# A minibinder at the strands and loops of an elephant lipocalin

The target was a lipocalin/cytosolic fatty-acid binding domain-containing protein from Elephantidae, a member of a family known for carrying small hydrophobic molecules in a β-barrel. The site comprised several β-strands and their adjoining loops.

Target sequence: MPLGPLWLGLTLLGALQTWAQHPTLVLVPAPALLRVPVQLDFQEEQFQGRWYVLAETENSSKQREPISYYVNTFELLKNHSFRVSSFLKRNNSCDHWIRNLVQQDKPGQFTLDSFRGLGLKRYEMRVVKTDYQRFALVLHTSILATKEGVRASLYARDSQLDPELRGKFLNFIKSLGLTDRHVAFITHDSKRGS

Starting minibinder, 84 residues: SSEEKEEVLEEILEALEENLSPEELDEFFEALLGEDKFDIFFFGGDDEYDNYDELFDEILEVAEDNVKDTDLIEKVKELIKRVQ

A model of the two together, with the target as the first chain:
Amino acid sequence: MPLGPLWLGLTLLGALQTWAQHPTLVLVPAPALLRVPVQLDFQEEQFQGRWYVLAETENSSKQREPISYYVNTFELLKNHSFRVSSFLKRNNSCDHWIRNLVQQDKPGQFTLDSFRGLGLKRYEMRVVKTDYQRFALVLHTSILATKEGVRASLYARDSQLDPELRGKFLNFIKSLGLTDRHVAFITHDSKRGS
Amino acid sequence: SSEEKEEVLEEILEALEENLSPEELDEFFEALLGEDKFDIFFFGGDDEYDNYDELFDEILEVAEDNVKDTDLIEKVKELIKRVQ
Repeated sequence: MPLGPLWLGLTLLGALQTWAQHPTLVLVPAPALLRVPVQLDFQEEQFQGRWYVLAETENSSKQREPISYYVNTFELLKNHSFRVSSFLKRNNSCDHWIRNLVQQDKPGQFTLDSFRGLGLKRYEMRVVKTDYQRFALVLHTSILATKEGVRASLYARDSQLDPELRGKFLNFIKSLGLTDRHVAFITHDSKRGS
Repeated sequence: SSEEKEEVLEEILEALEENLSPEELDEFFEALLGEDKFDIFFFGGDDEYDNYDELFDEILEVAEDNVKDTDLIEKVKELIKRVQ
């Protein structure tokens, strides 16, 4: 039967309208994300500085020029928020943007200090695990208009990906219920910036 | 004036959200942001936009190309005119 009176009733109840079942363009299944941990005793001062992005789950199936350089730089502010500067380069483009991330209820969970008026409804960055000196496993979730999206990322202090860090990232995304078929591994090539 | 332009932007987005289906709204934002900007907004949260007039032009162009509701397009035009 089509979605007549029964589905109308479920819509009106409201509680079921948080619809994990809604056929949106969710890039990564959302249910595994409900219980993702945050780095125990997150140390904001130690997280400062430059982080190369060495890998991340892809958010689109469309062909794009590969990323040749991707860096996020975290500066801790007096109010315990981060000013984050991002630089992303592809063959035909360079993008630079800045945002302020404020901590939520747990250290290591962040949201934006303000939202743009371009349909962004929710944004969370979560540091799942880090040793501060080599790597971080980071999870982003957001809602843009009606689309819910998730991106898992591997940050590193060194621009070169070694097999140990690759393994940590693959285990991380597997624990989220993901496969590695939609992962971009980023080879940083500093010669492209000159 | 930039406060007025931010208010008009919010009114435009609200009108689009009220009058477009979820699918149409997603298509609108995909067209507006393009491939390069989509990831930035979706996961980067760019919180600084310093040329509202350019943004309004892009919004109107995308609406004219992708929105079937001509009354909604006229409402968007009217809102933009308030701050130009």

All structures and outcomes here were computed, and none was tested in the laboratory. Each design made replacements in the template, the best binder so far, and was compared with it.

## The binder's third helix and the following loop

The first design changed Phe43 to Gln in helix 3 and Asp46 to Met in the loop. Neither original residue had assignable contacts, since the starting binder could not be placed reliably. The design scored level with the start and was equally hard to place.

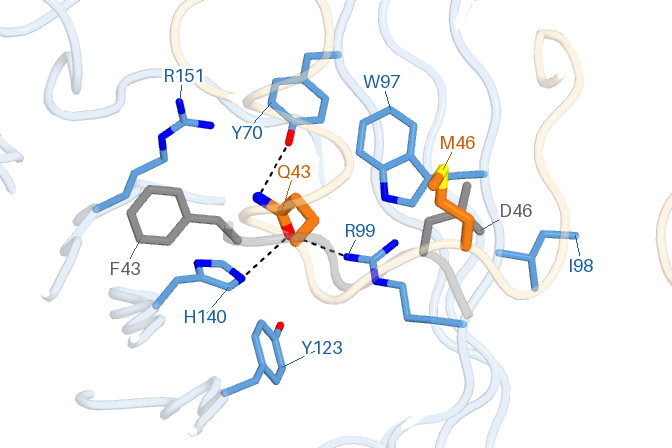
Phe43 to Gln and Asp46 to Met, with old side chains gray, new ones orange, and target residues including Trp97 and Tyr123 blue. Dashes in these pictures mark polar contacts in a single prediction; the text follows the consensus of the predictions, so the two can differ.

The next combined Asp36 to Asn and Phe43 to Leu in the helix with Tyr49 to Trp in the loop. Predicted binding was about the same, and no definite interface emerged.

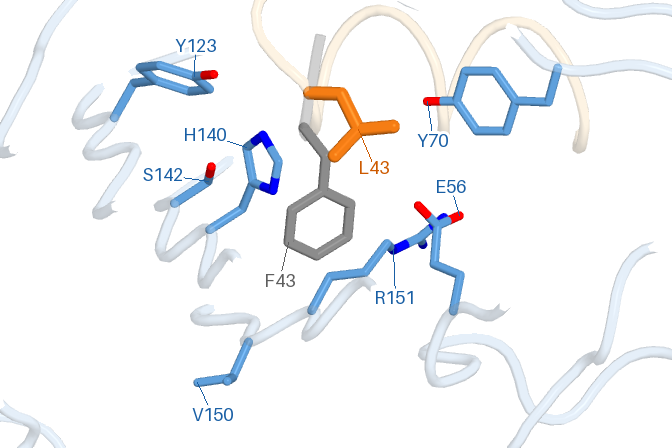
Phe43 to Leu, with target Tyr123, His140 and Val150.

Leu25 to Tyr, in helix 2, was paired with Phe43 to Ile. The pair was expected to make little difference. With no dependable contacts to interpret, the start remained the template.

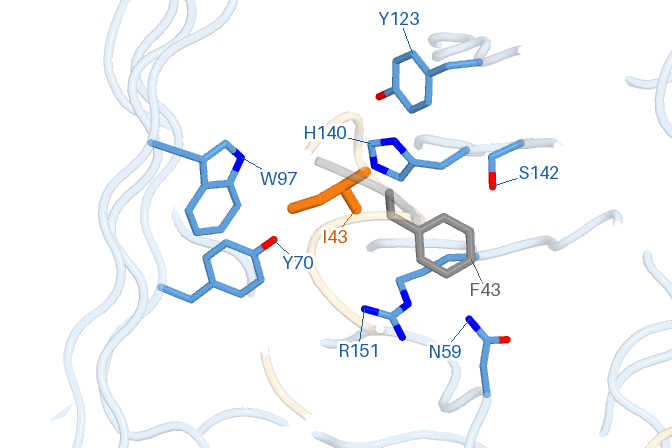
Phe43 to Ile, with target Asn59, Tyr123 and Arg151.

Asp46 to Gly was then tried alone. This design was predicted to bind better and became the template. Helix 3 now settled against the target's strands, although Gly46 only grazed target Trp97. The gain probably came from backbone freedom or removal of an awkward side chain.

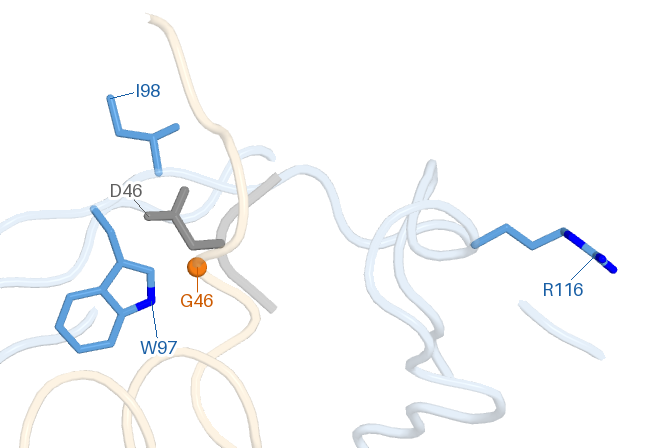
Asp46 to Gly, with target Trp97, Ile98 and Arg116.

Phe42 to Asn accompanied Gly46 to Leu. Phe42 had rested against target Leu120, Ser142 to Leu144 and Lys147 to Gly149, its backbone hydrogen-bonded to Ser142; Gly46 had brushed target Trp97. The design scored far below the template and lost its defined placement. A polar amide likely suited the leucines poorly, though bulk in the loop may also have mattered.

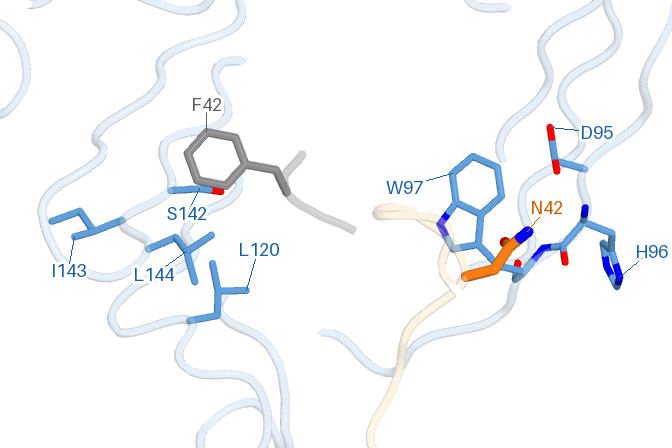
Phe42 to Asn, laid onto the template's pose, with target Leu120, Ser142 and Leu144.

Phe43 to Trp enlarged a ring lying against target Asn59, Gly149, Val150 and Arg151, at a residue whose backbone bonded to target Tyr123. The replacement was expected to hurt. Docking became uncertain, perhaps because the indole was too large for the space.

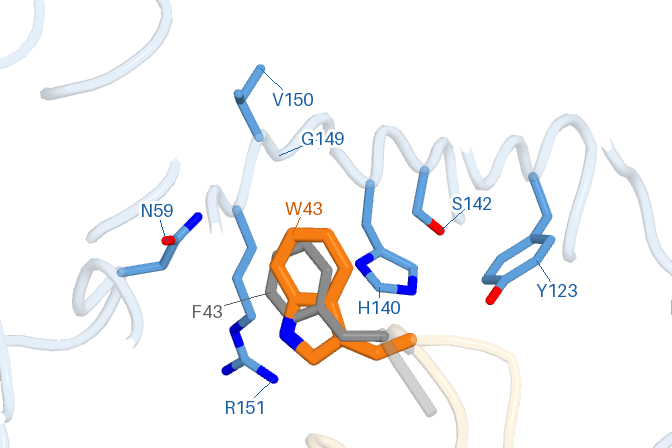
Phe43 to Trp, with target Asn59, Gly149, Val150 and Arg151.

Another design joined Glu10 to Lys, in helix 1, with Gly44 to Pro and Asp47 to Gln. The Gly44 backbone had hydrogen-bonded to target Trp97 and Arg99, while Glu10 skimmed target Arg116 and Asp47 skimmed target Phe115 and Leu118. It was predicted to bind worse, with no reliable arrangement. Proline may have distorted the end of helix 3, but its effect was not isolated.

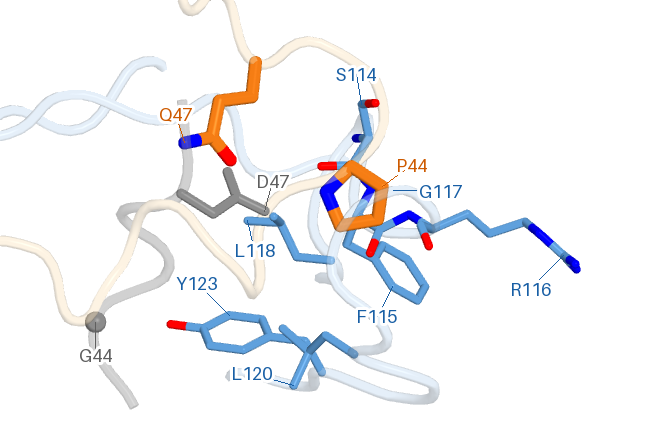
Gly44 to Pro and Asp47 to Gln, laid onto the template's pose, with target Phe115, Leu118 and Tyr123.

Phe43 to Asn removed the ring beside target Val150 and Arg151. This scored below the template, and the binder's position became unclear. A small polar group presumably could not reproduce the ring's packing.

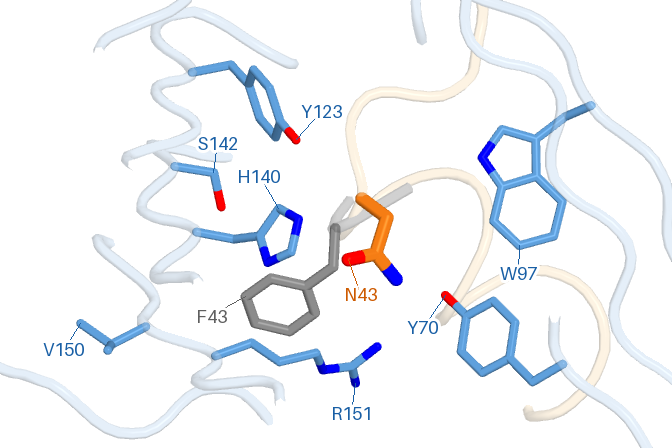
Phe43 to Asn, with target Tyr123, Val150 and Arg151.

## The target's Leu118 loop and neighbouring strands

Glu10 to Lys, by itself, reversed a charge in light contact with target Arg116. It scored about even and was not kept. In a shifted pose, Lys10 grazed target Arg116 and Leu118. Gains elsewhere, including a salt bridge from binder Glu30 to target Lys147, may have offset lost hydrogen bonds to target Tyr123 and Trp97.

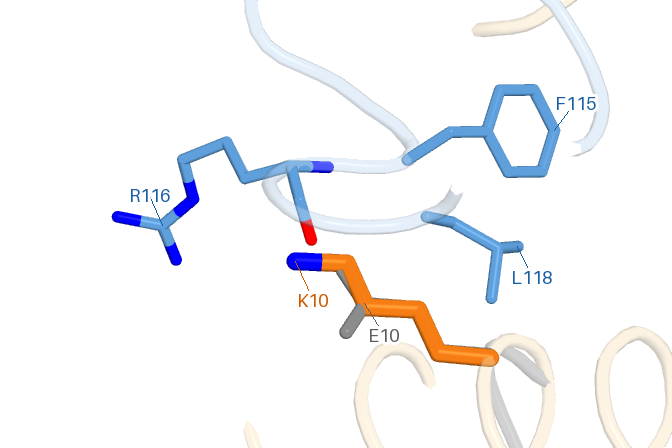
Glu10 to Lys, with the old binder laid onto the new pose beside target Phe115, Arg116 and Leu118.

Glu10 to His came with Ile40 to Phe and Phe41 to Leu. In helix 3, Ile40 had leaned on target Asp95 and Trp97, and Phe41 on target Leu118, Leu120 and Leu144. The combination was expected to hurt and gave no trustworthy interface. Both helix 3 residues stayed hydrophobic, hinting that shape mattered, though no single replacement could be blamed.

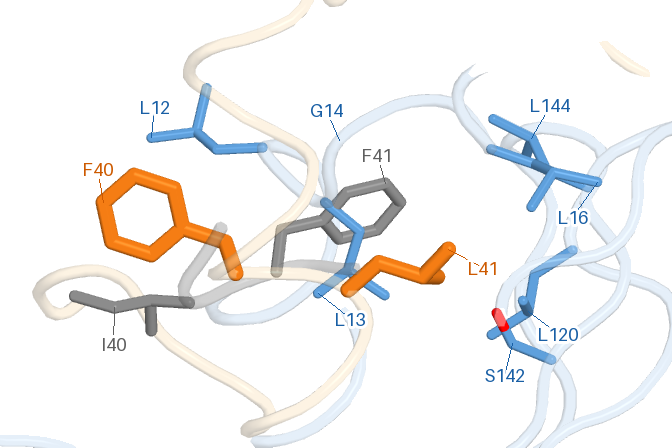
Ile40 to Phe and Phe41 to Leu, with target Leu120, Ser142 and Leu144.

Phe43 to Tyr, Gly45 to Met and Gly46 to Asn altered the ring against target Val150 and two loop residues that lightly touched target Trp97. Predicted binding was worse, and the placement doubtful. Either the added hydroxyl or the new loop side chains could have caused crowding.

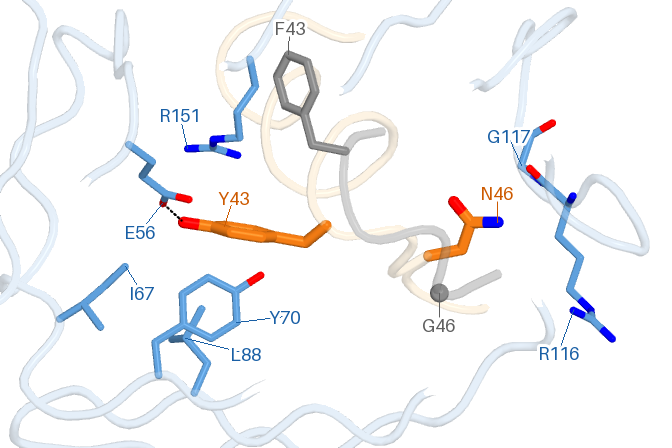
Phe43 to Tyr and Gly46 to Asn, with target Glu56, Tyr70 and Arg151.

Asp26 to His and Phe41 to Val replaced, respectively, helix 2's salt-bridge partner for target Lys147 and the ring among the three target leucines. The design scored below the template, without a settled pose. Lost charge pairing, reduced hydrophobic contact or both were plausible causes.

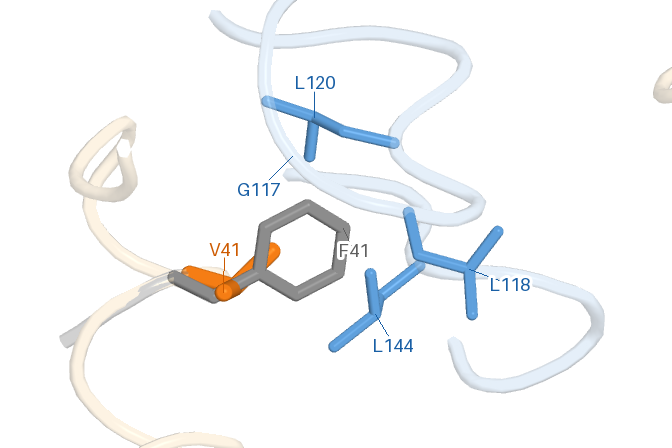
Phe41 to Val, with target Leu118, Leu120 and Leu144.

Glu17 to Lys was combined with Phe43 to Tyr. Glu17, in helix 1, had formed a salt bridge with target Lys121, while Phe43 lay against target Val150. This design was predicted to bind worse and could not be positioned reliably. Repulsion between lysines or a poorly accommodated hydroxyl might have been responsible.

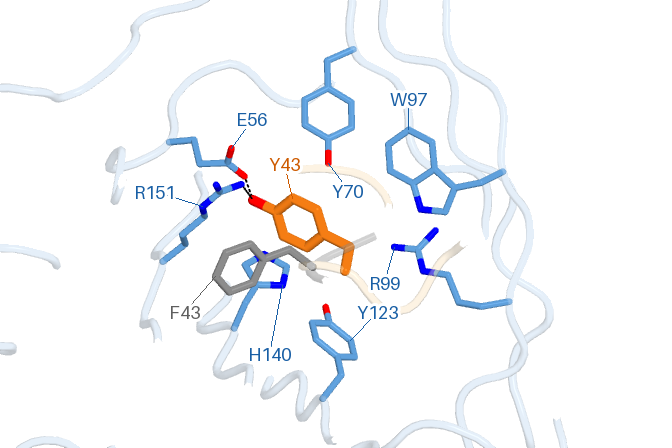
Phe43 to Tyr, with target Tyr123, His140 and Arg151.

Leu13 to Trp enlarged a helix 1 residue resting on target Leu118. The design scored level with the template and was set aside. Trp13 preserved that contact and hydrogen-bonded to the backbone of target Gly117, suggesting that there was room for a ring but little reward for the extra bond.

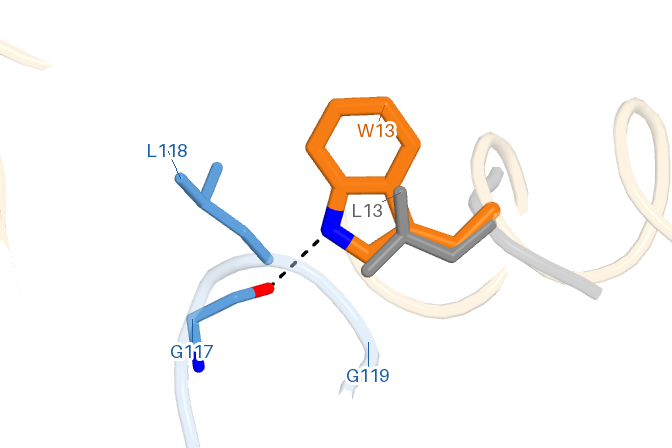
Leu13 to Trp, with target Gly117, Leu118 and Gly119.

## The flanks and centre of the interface

Glu6 to Gln, in helix 1, was paired with Tyr49 to Trp. Glu6 had lacked a steady partner, whereas Tyr49 lay against target Leu118. The design scored above the template and replaced it. Gln6 brushed target Ser114 and Phe115, and Trp49 made no lasting contact. The binder shifted, bringing its Glu10 and Leu13 onto target Phe115 while Phe41 left target Leu118. The new residues' own contacts did not explain the gain.

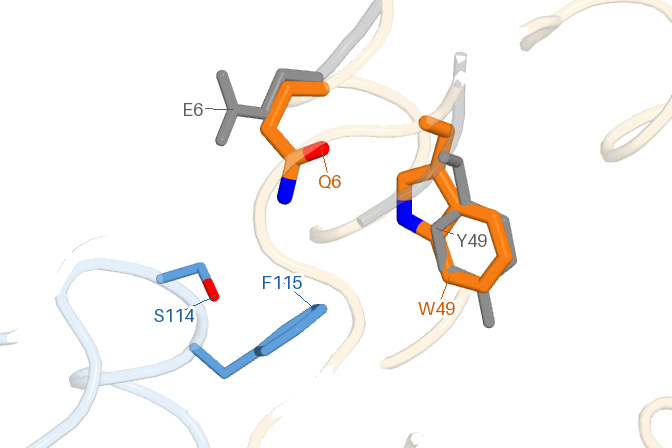
Glu6 to Gln and Tyr49 to Trp, with the old binder laid onto the new pose beside target Ser114 and Phe115.

Phe43 to Ile was tried in this template, where the ring met target Asn59, His140, Ser142 and Gly149 to Arg151. The design was predicted to bind far worse, and no clear pose remained. A β-branched side chain apparently could not stand in for the flat ring. The same replacement may have seemed harmless earlier because the start had no defined interface to lose.

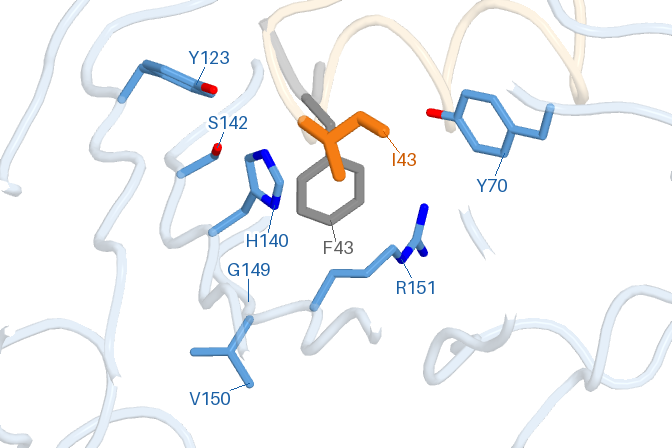
Phe43 to Ile, with target His140, Ser142 and Val150.

Leu13 to Tyr, Asp47 to Gly and Trp49 to Tyr came together. Leu13 had touched target Phe115 and Leu118; Asp47 had lain against target Arg99 and hydrogen-bonded to Asn100 and Ser114; Trp49 had no steady partner. The design scored far above the template and was carried forward.

The pose moved again. Tyr13 covered target Leu118, Gly119 and Ala145, and Gly47 skimmed target Ile98 and Arg99. The restored Tyr49 lay against target Trp97 and Asp95, hydrogen-bonding to the latter. A more flexible loop may have let it reach that strand, but the three replacements were not separated.

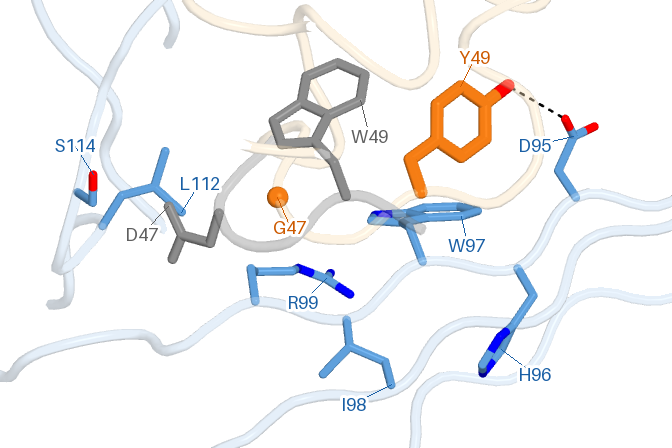
Asp47 to Gly and Trp49 to Tyr, with target Asp95, Trp97, Ile98 and Arg99.

Asp36 to Pro and Phe41 to His both altered helix 3. Asp36 had formed salt bridges with target Arg64 and Arg90, and Phe41 had nestled against target Gly117, Leu118 and Leu120. The pair was expected to hurt greatly. In a rearranged complex, Pro36 met target Tyr70, Leu88 and Trp97, and His41 also moved to Trp97. Losing the charge pairs and the ring's leucine contacts probably outweighed the new packing.

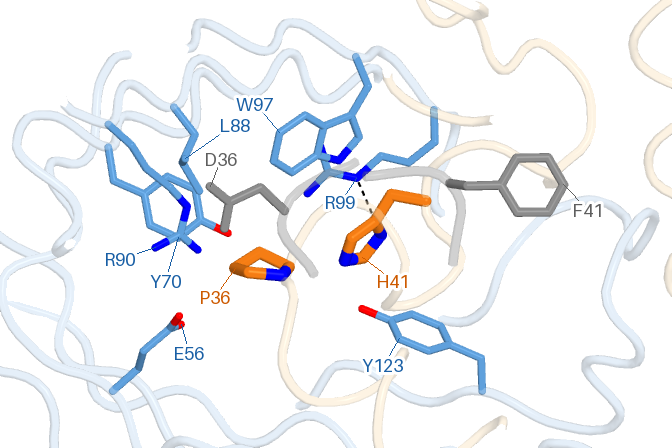
Asp36 to Pro and Phe41 to His, with the old binder laid onto the new pose beside target Tyr70, Leu88, Arg90 and Trp97.

## The whole interface

The best design carried Glu6 to Gln, Leu13 to Tyr, Asp46 to Gly and Asp47 to Gly, and was predicted to bind far better than the start.

Final sequence: SSEEKQEVLEEIYEALEENLSPEELDEFFEALLGEDKFDIFFFGGGGEYDNYDELFDEILEVAEDNVKDTDLIEKVKELIKRVQ

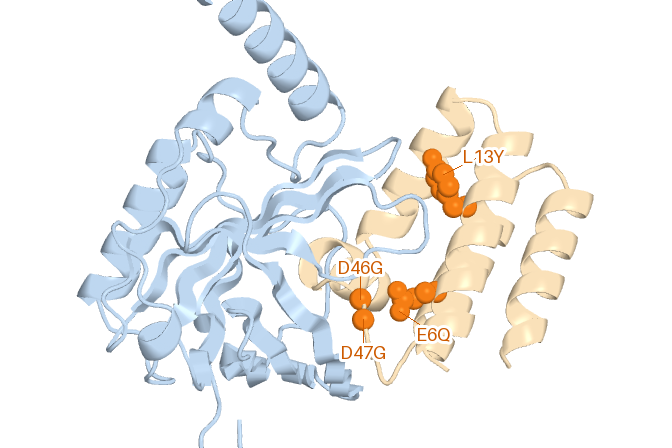
The final complex, with the target pale blue, the binder pale orange and side chains differing from the start as orange spheres.

The predictions favored a hydrophobic core on binder helix 3: Ile40 against target Leu88 and Trp97, Phe41 and Phe42 among target Leu118, Leu120 and Leu144, and Phe43 against target Gly149 to Arg151. Evidence was strongest for Phe43, where Trp, Asn and Ile each scored lower alone.

Around this core, the favored binder covered target Leu118 with Leu9 and Tyr13, and ran through a glycine-rich loop to set Tyr49 beside target Asp95 and Trp97. Its acids met the target's basic residues: Asp26 and Glu30 paired with Lys147, Asp36 with Arg64 and Arg90, and Asp39 with Arg64 and Arg151.

The predictions argued against reshaping Phe43. Less certainly, because the replacements came in groups, they also disfavored smaller or polar residues at binder positions 41 and 42, side chains in place of glycines 44 to 46, and removal of salt-bridging acids.